# Designing a nanobody against bacterial Cas2

How does a binder grip a surface that mixes aromatic rings, small polar groups and charges? The site considered here on the bacterial CRISPR-associated endoribonuclease Cas2 is mostly helical and offers all three. Covering a ring can reward a nonpolar side chain, but burying a polar group is costly unless a hydrogen bond replaces the water it loses.

The target sequence: MFYVVSYDITDNKKRNKIIKYLESYGVRVQYSVFEAELNETQLNSLKRNLKKSINLNEDTIRIYPLCSECRKKIETIGIDKGSYYKKDFLIV

The starting binder, a 116-residue nanobody (VHH): QVQLQESGGGLVQPGGSLRLSCAASGDVSSIILMGWYRQSPGKQRELVATISTDGGAVHVYSVKGRFTISRENAKNAWYLQMNSLKPEDTGVYYCHAALKSLGVSWGQGTQVTVSS

Here is the predicted structure of the unmutated complex.
Amino acid sequence: MFYVVSYDITDNKKRNKIIKYLESYGVRVQYSVFEAELNETQLNSLKRNLKKSINLNEDTIRIYPLCSECRKKIETIGIDKGSYYKKDFLIV
Amino acid sequence: QVQLQESGGGLVQPGGSLRLSCAASGDVSSIILMGWYRQSPGKQRELVATISTDGGAVHVYSVKGRFTISRENAKNAWYLQMNSLKPEDTGVYYCHAALKSLGVSWGQGTQVTVSS
């Protein structure tokens, strides 16, 4: 199933580690937003490991399931370059 | 610490097939997700497919129905069967592992070239 993962993590070191980890599952589409196709096992593993890795009093991760028909209706205003964040300007 | 080594790349004609292999060594019990990425000329590295330790697999749309990720627990290995290859599939293919520690490990890459 398709998921949108949004995060707000205070500690820079933890945030960067979680970003690299999320890139194993999906694509970074905005500064704090990933999109991923996950089965149930991958979703449960992702949730378990993220819970262990954040400060539950300060940090937030939101996971939005998106059905196939709803996914087709996603609209983007402005630059739609999922790979934009993968380049990290330092590469280019 | 986990070390990954790819094999099985090469030159193939359009419509042909290749099977990529990834062998893991070191602390292999720490691996929770296995995957394949590719880097096409002039593009960033992109996810191709993933497989979890229970055998659940996910493929990106561009390869769905043509590529199949699989794993072999006894050999600490996973594979990418690539069928109906197109010139657009040309690139360096990397195996990848996500670890319990939230670390990641990468192979060195294997070249796949699809051309007549």

None of these binders was made or tested, so every structure and binding effect is a prediction. Residues are numbered sequentially along each chain, not by an antibody scheme.

Each variant is built on the incumbent, the best design so far, and compared with it. The first incumbent is the starting nanobody, which the calculation cannot place on Cas2 with confidence.

## 1. Ser52Asp

What happens when the binder's CDR2 gains a negative charge through Ser52Asp?

Prediction: The mutation is tolerated, with about the same result as the start, which remains the incumbent. Aspartate can accept hydrogen bonds with two oxygens, but neither design is placed reliably enough to identify a partner.

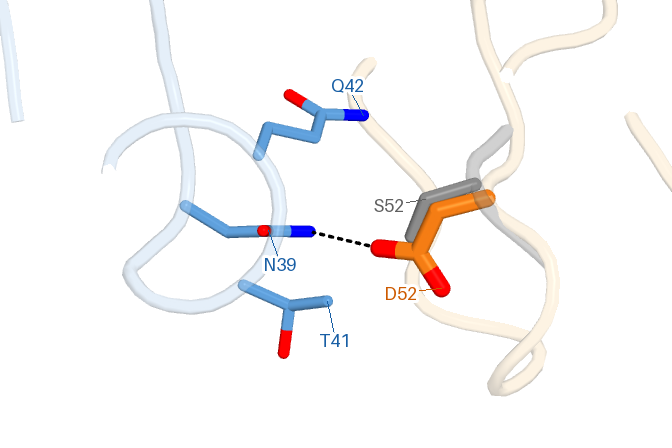
Ser52Asp with target Asn39, Thr41 and Gln42; in the close-ups, old side chains are gray, new ones orange and target residues blue. Dashes in these pictures mark polar contacts in a single prediction; some don't hold up in repeat predictions, and the text doesn't count them.

## 2. Leu33Thr + Asp54Asn + Leu99Gln

How does the binder fare with Leu33Thr + Asp54Asn + Leu99Gln, one mutation in each CDR?

Prediction: The calculation disfavors the trio. Two leucines turn polar and an acid becomes neutral, but the binding position stays uncertain and no single mutation can be blamed.

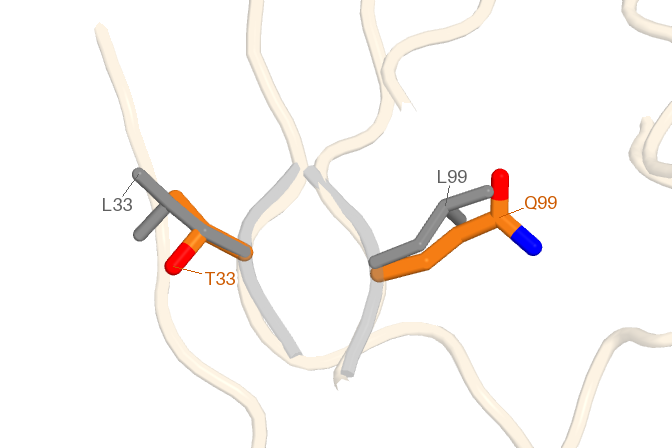
Leu33Thr and Leu99Gln in superimposed designs, with no target residue near enough to draw.

## 3. His96Leu

What does His96Leu do at the base of CDR3?

Prediction: It is damaging, and the start is kept. A polar ring gives way to a branched hydrocarbon, with no dependable interface to explain the decline.

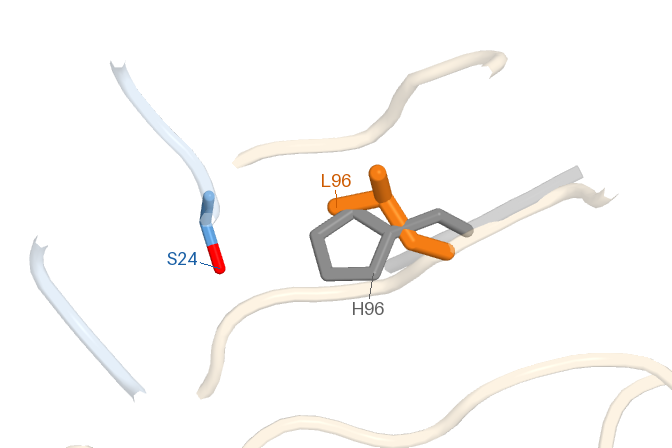
His96Leu with target Ser24.

## 4. Leu33Asn + Val58Asn + Leu102Tyr

What follows from Leu33Asn + Val58Asn + Leu102Tyr, which puts a polar group in each CDR?

Prediction: This variant is disfavored too. Three aliphatic side chains gain the ability to form hydrogen bonds, yet the binder still finds no clear seat. The verdict applies only to the combination.

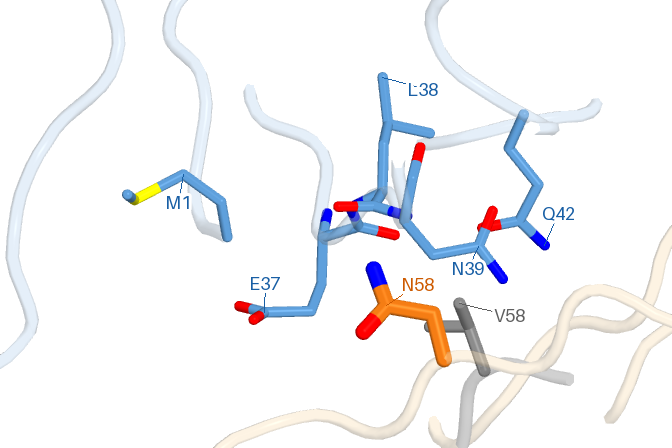
Val58Asn with target Met1, Glu37, Leu38, Asn39 and Gln42.

## 5. Leu102Val

Does shortening a CDR3 side chain with Leu102Val matter?

Prediction: The change is essentially neutral, and the incumbent stands. Both residues are nonpolar, and neither has contacts that can be trusted.

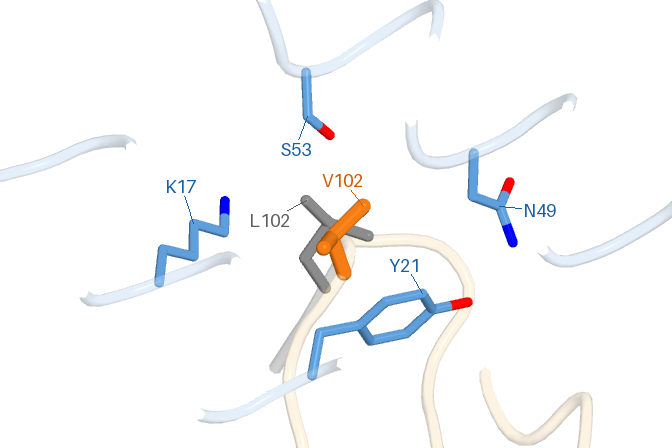
Leu102Val with target Lys17, Tyr21, Asn49 and Ser53.

## 6. Thr50Glu

How does Thr50Glu, in CDR2, compare with the incumbent?

Prediction: It is damaging and is dropped. Glutamate is longer than threonine and charged, but with the complex still ill defined, the cause is unknown.

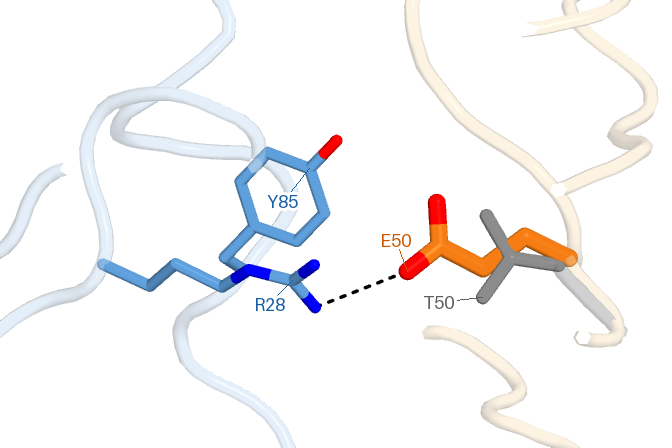
Thr50Glu in superimposed designs, with target Arg28 and Tyr85.

## 7. Ile32Val + Ser52Asp + His96Phe

What comes of changing all three CDRs with Ile32Val + Ser52Asp + His96Phe?

Prediction: The combination is advantageous and becomes the incumbent. For the first time, the binder takes up a credible position.

Its Asp52 hydrogen-bonds to target Asn39 and Gln42, whose amides suit a carboxylate, and lies against Thr41 and Gln42. Phe96 rests on target Ser24, while Val32 only grazes Tyr21, Tyr25, Ser45 and Asn49. Ser52Asp alone made little difference, so the gain appears to need at least one of its companions.

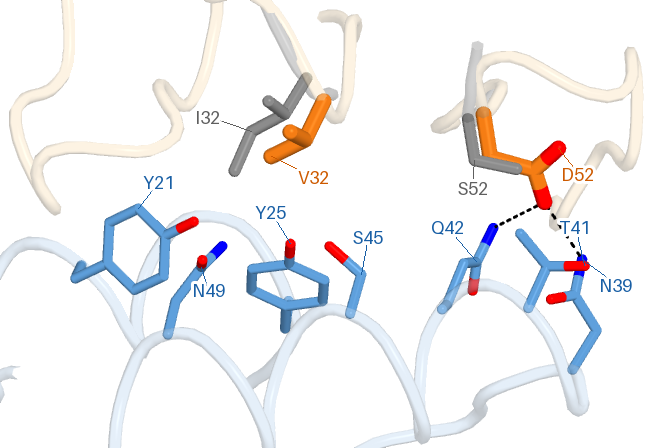
Ile32Val and Ser52Asp with target Tyr21, Tyr25, Asn39, Thr41, Gln42, Ser45 and Asn49.

## 8. Leu102Val

What does Leu102Val do to this new incumbent?

Prediction: Here it is severely damaging, so leucine stays. Leu102 lies against target Lys17, Tyr21, Asn49 and Ser53, and with valine the whole placement becomes uncertain. This particular interface may depend on leucine's longer reach.

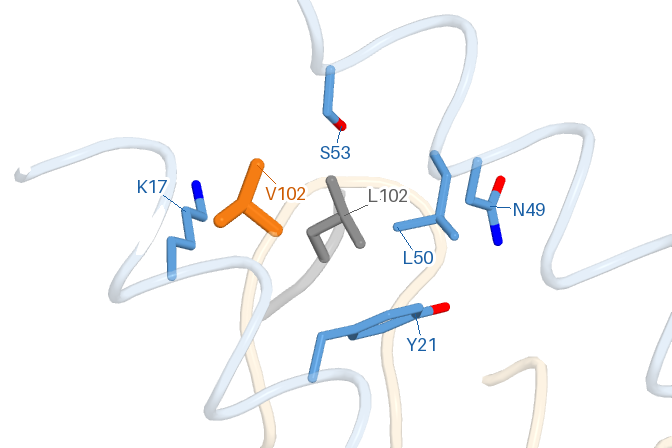
Leu102Val laid onto the incumbent's pose, with target Lys17, Tyr21, Asn49, Leu50 and Ser53.

## 9. Ala98Leu

What is the effect of enlarging a CDR3 residue with Ala98Leu?

Prediction: The calculation strongly disfavors it. The methyl group of binder Ala98 sits against target Tyr21, whereas the leucine variant has no reliable docking position. Probably there is too little room beside the ring for three more carbons.

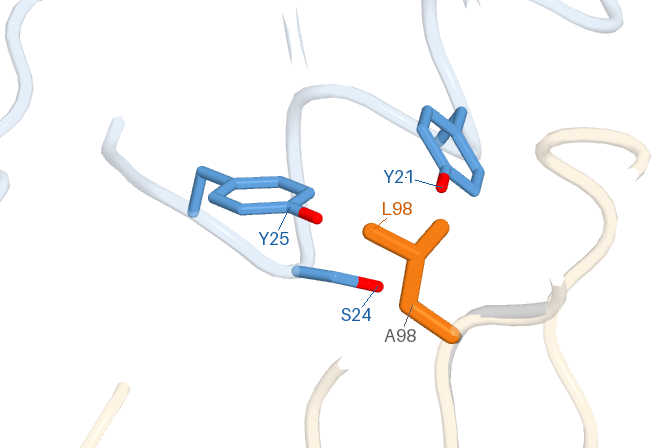
Ala98Leu laid onto the incumbent's pose, with target Tyr21, Ser24 and Tyr25.

## 10. Leu33Asn

How does Leu33Asn fare on its own in CDR1?

Prediction: It is favored and carried forward. Leucine simply covers target Ser24, Tyr25 and Gln42. Asparagine, of similar size, keeps the Tyr25 contact and adds hydrogen bonds to Gln42 and the backbone of Ser24. Satisfying these polar groups is a likely source of the gain.

Elsewhere, the backbone of binder Gly56 bonds to target Asn39 and binder Val104 meets Ser24, while binder Asp54 stops packing against Thr41. Leu33Asn was also part of the disfavored variant 4, which shows how little a group's result says about one member.

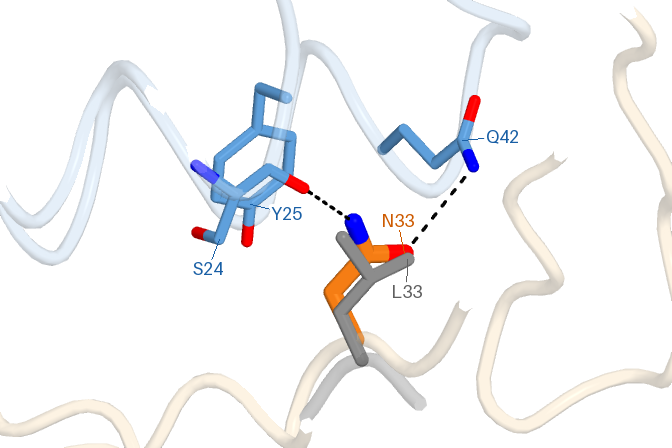
Leu33Asn with target Ser24, Tyr25 and Gln42.

## 11. Asn33Leu + Phe96His

What if Asn33Leu + Phe96His restores two starting residues?

Prediction: The pair is highly damaging and is not kept. Leu33 touches target Tyr25 and Gln42 but cannot make asparagine's hydrogen bonds, and the contacts of binder Gly56 and Val104 disappear too.

His96 still meets target Ser24 and even gains a hydrogen bond to it, so an added bond does not guarantee a better design. Variant 10 suggests that losing Asn33 accounts for some of the drop; histidine's share is not isolated.

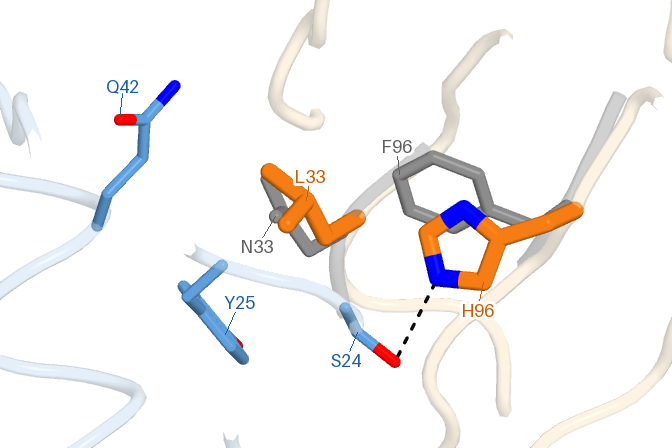
Asn33Leu and Phe96His with target Ser24, Tyr25 and Gln42.

## 12. Leu102Val

With Asn33 in place, what does Leu102Val do?

Prediction: This time it is advantageous, giving a new incumbent. Leucine contacts target Lys17, Ile18, Tyr21, Asn49 and Ser53; valine keeps only the last three. That shorter reach does not itself explain the gain.

The only difference from variant 8 is Asn33. Perhaps its hydrogen bonds steady the binder enough that leucine's length is no longer needed. One mutation has now been neutral, severely damaging and advantageous in three backgrounds.

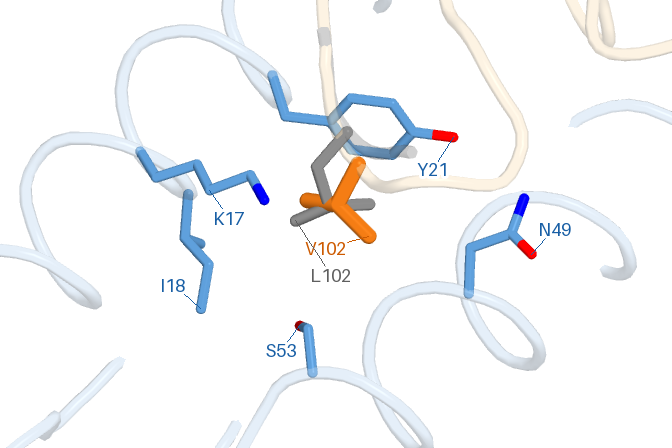
Leu102Val with target Lys17, Ile18, Tyr21, Asn49 and Ser53.

## 13. Thr50Ile

How does CDR2 respond to Thr50Ile?

Prediction: The calculation disfavors it by a wide margin. Binder Thr50 hydrogen-bonds to target Gln42. Isoleucine keeps the branched shape but replaces the hydroxyl with an ethyl group, and the binder loses its defined position. Since glutamate was also disfavored, albeit in an unplaced binder, this position seems to want a side chain that is both small and polar.

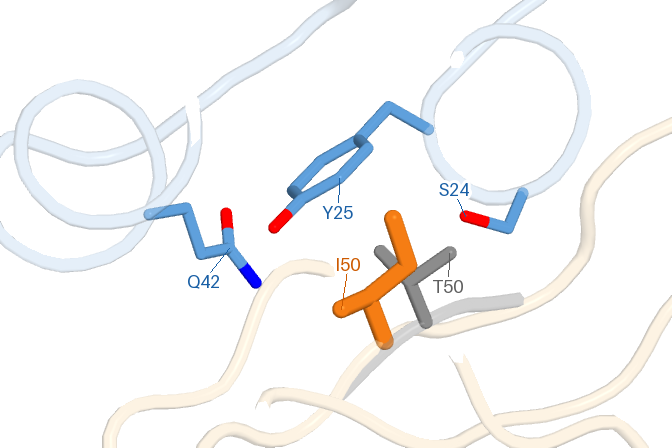
Thr50Ile with target Ser24, Tyr25 and Gln42.

## 14. Ala98Tyr + Lys100Gln

What is the result of Ala98Tyr + Lys100Gln, both in CDR3?

Prediction: Together they are very damaging, and the incumbent is unchanged. Ala98 nestles against target Tyr21 and Tyr25, while Lys100 only brushes Asn49. The variant can no longer be docked with confidence. Crowding at position 98 would agree with the Ala98Leu result, though removing lysine's charge may contribute.

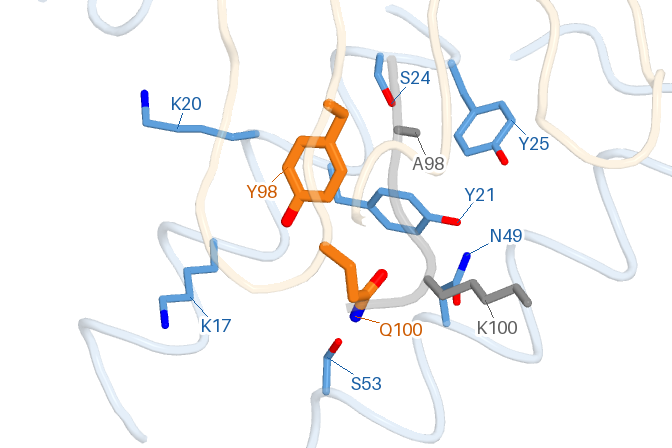
Ala98Tyr and Lys100Gln with target Lys17, Lys20, Tyr21, Ser24, Tyr25, Asn49 and Ser53.

## 15. Asp54Gly + Gly103Ser

What happens when Asp54Gly + Gly103Ser adds a glycine to CDR2 and takes one from CDR3?

Prediction: The pair is favored, and both mutations join the incumbent. Asp54 has a hydrogen bond to target Thr41 at this stage, whereas Gly54 makes no lasting contact. Gly103 skims target Lys17 and Tyr21, and Ser103 skims only Tyr21.

These contacts do not account for the improvement. Altered loop flexibility might, but neither mutation can be credited separately.

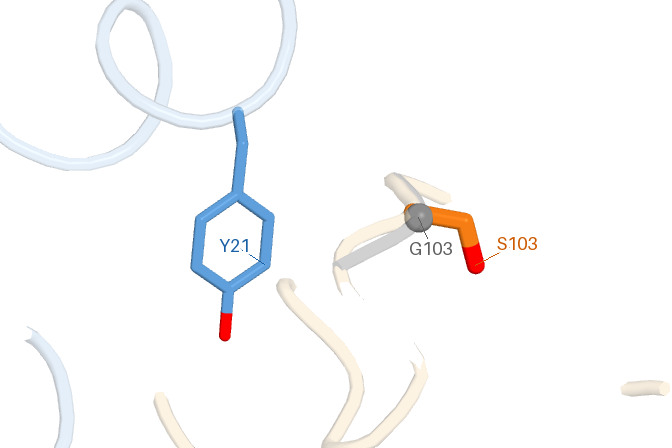
Gly103Ser with target Tyr21.

## 16. Val58Thr + Ser101Ala

How does the binder take Val58Thr + Ser101Ala, adding a hydroxyl in CDR2 and removing one in CDR3?

Prediction: The exchange is damaging and is set aside. Thr58 lies against target Glu37 just as valine does. The backbone of Ser101 hydrogen-bonds to target Lys17, which Ala101 hardly reaches. Alanine has the same backbone groups, so the loop may have shifted, although a cost from Thr58 cannot be excluded.

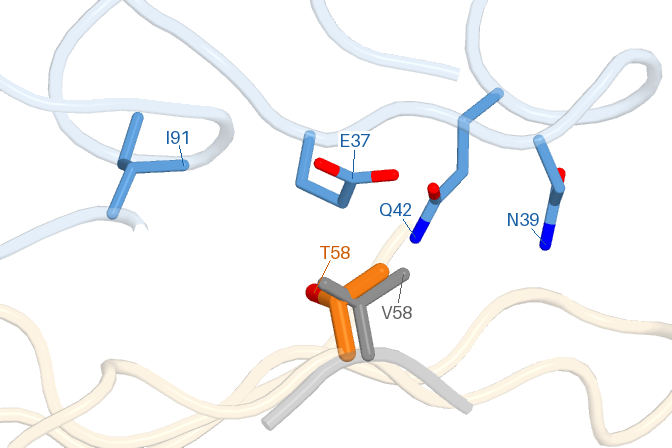
Val58Thr with target Glu37, Asn39, Gln42 and Ile91.

## The resulting design

The best design is variant 15, carrying Ile32Val + Leu33Asn + Ser52Asp + Asp54Gly + His96Phe + Leu102Val + Gly103Ser. The calculation favors it greatly over the start, with moderate confidence in its interface.

Its sequence: QVQLQESGGGLVQPGGSLRLSCAASGDVSSIVNMGWYRQSPGKQRELVATIDTGGGAVHVYSVKGRFTISRENAKNAWYLQMNSLKPEDTGVYYCFAALKSVSVSWGQGTQVTVSS

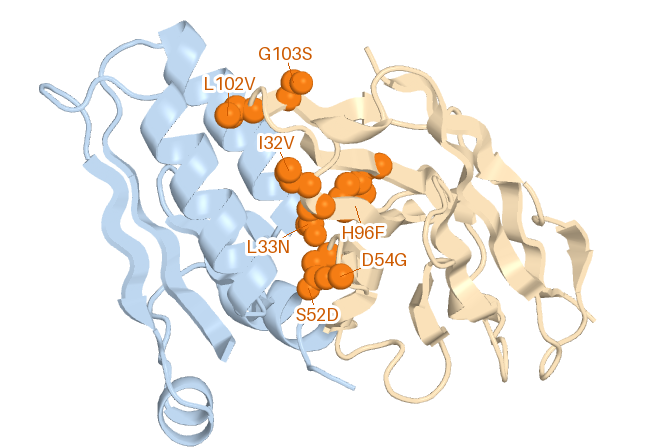
The final complex, with Cas2 in pale blue, the binder in pale orange and side chains that differ from the start as orange spheres.

## What Cas2 wants from a binder

Around target Asn39 and Gln42, the predictions favor short polar side chains. Binder Asn33 and Thr50 both hydrogen-bond to Gln42, and Asn33 also to the Ser24 backbone. Asp52 and the Gly56 backbone bond to Asn39.

Along the helix bearing target Tyr21, they favor a close, largely nonpolar fit. Binder Ala98 lies against Tyr21 and Tyr25, Phe96 and Val104 cover Ser24, and Val102 meets Lys17, Tyr21, Asn49 and Ser53. The backbones of binder Leu99 and Ser101 bond to Tyr21 and Lys17, respectively. Binder Tyr37 and Leu47 in the framework and Val58 in CDR2 complete the interface at target Glu23, Gly26 and Glu37, though none is varied alone.

The predictions argue against bulk at binder position 98, isoleucine or glutamate at 50, and a return to leucine at 33. At 102 they favor valine only once Asn33 is present, so that choice needs checking in each new background.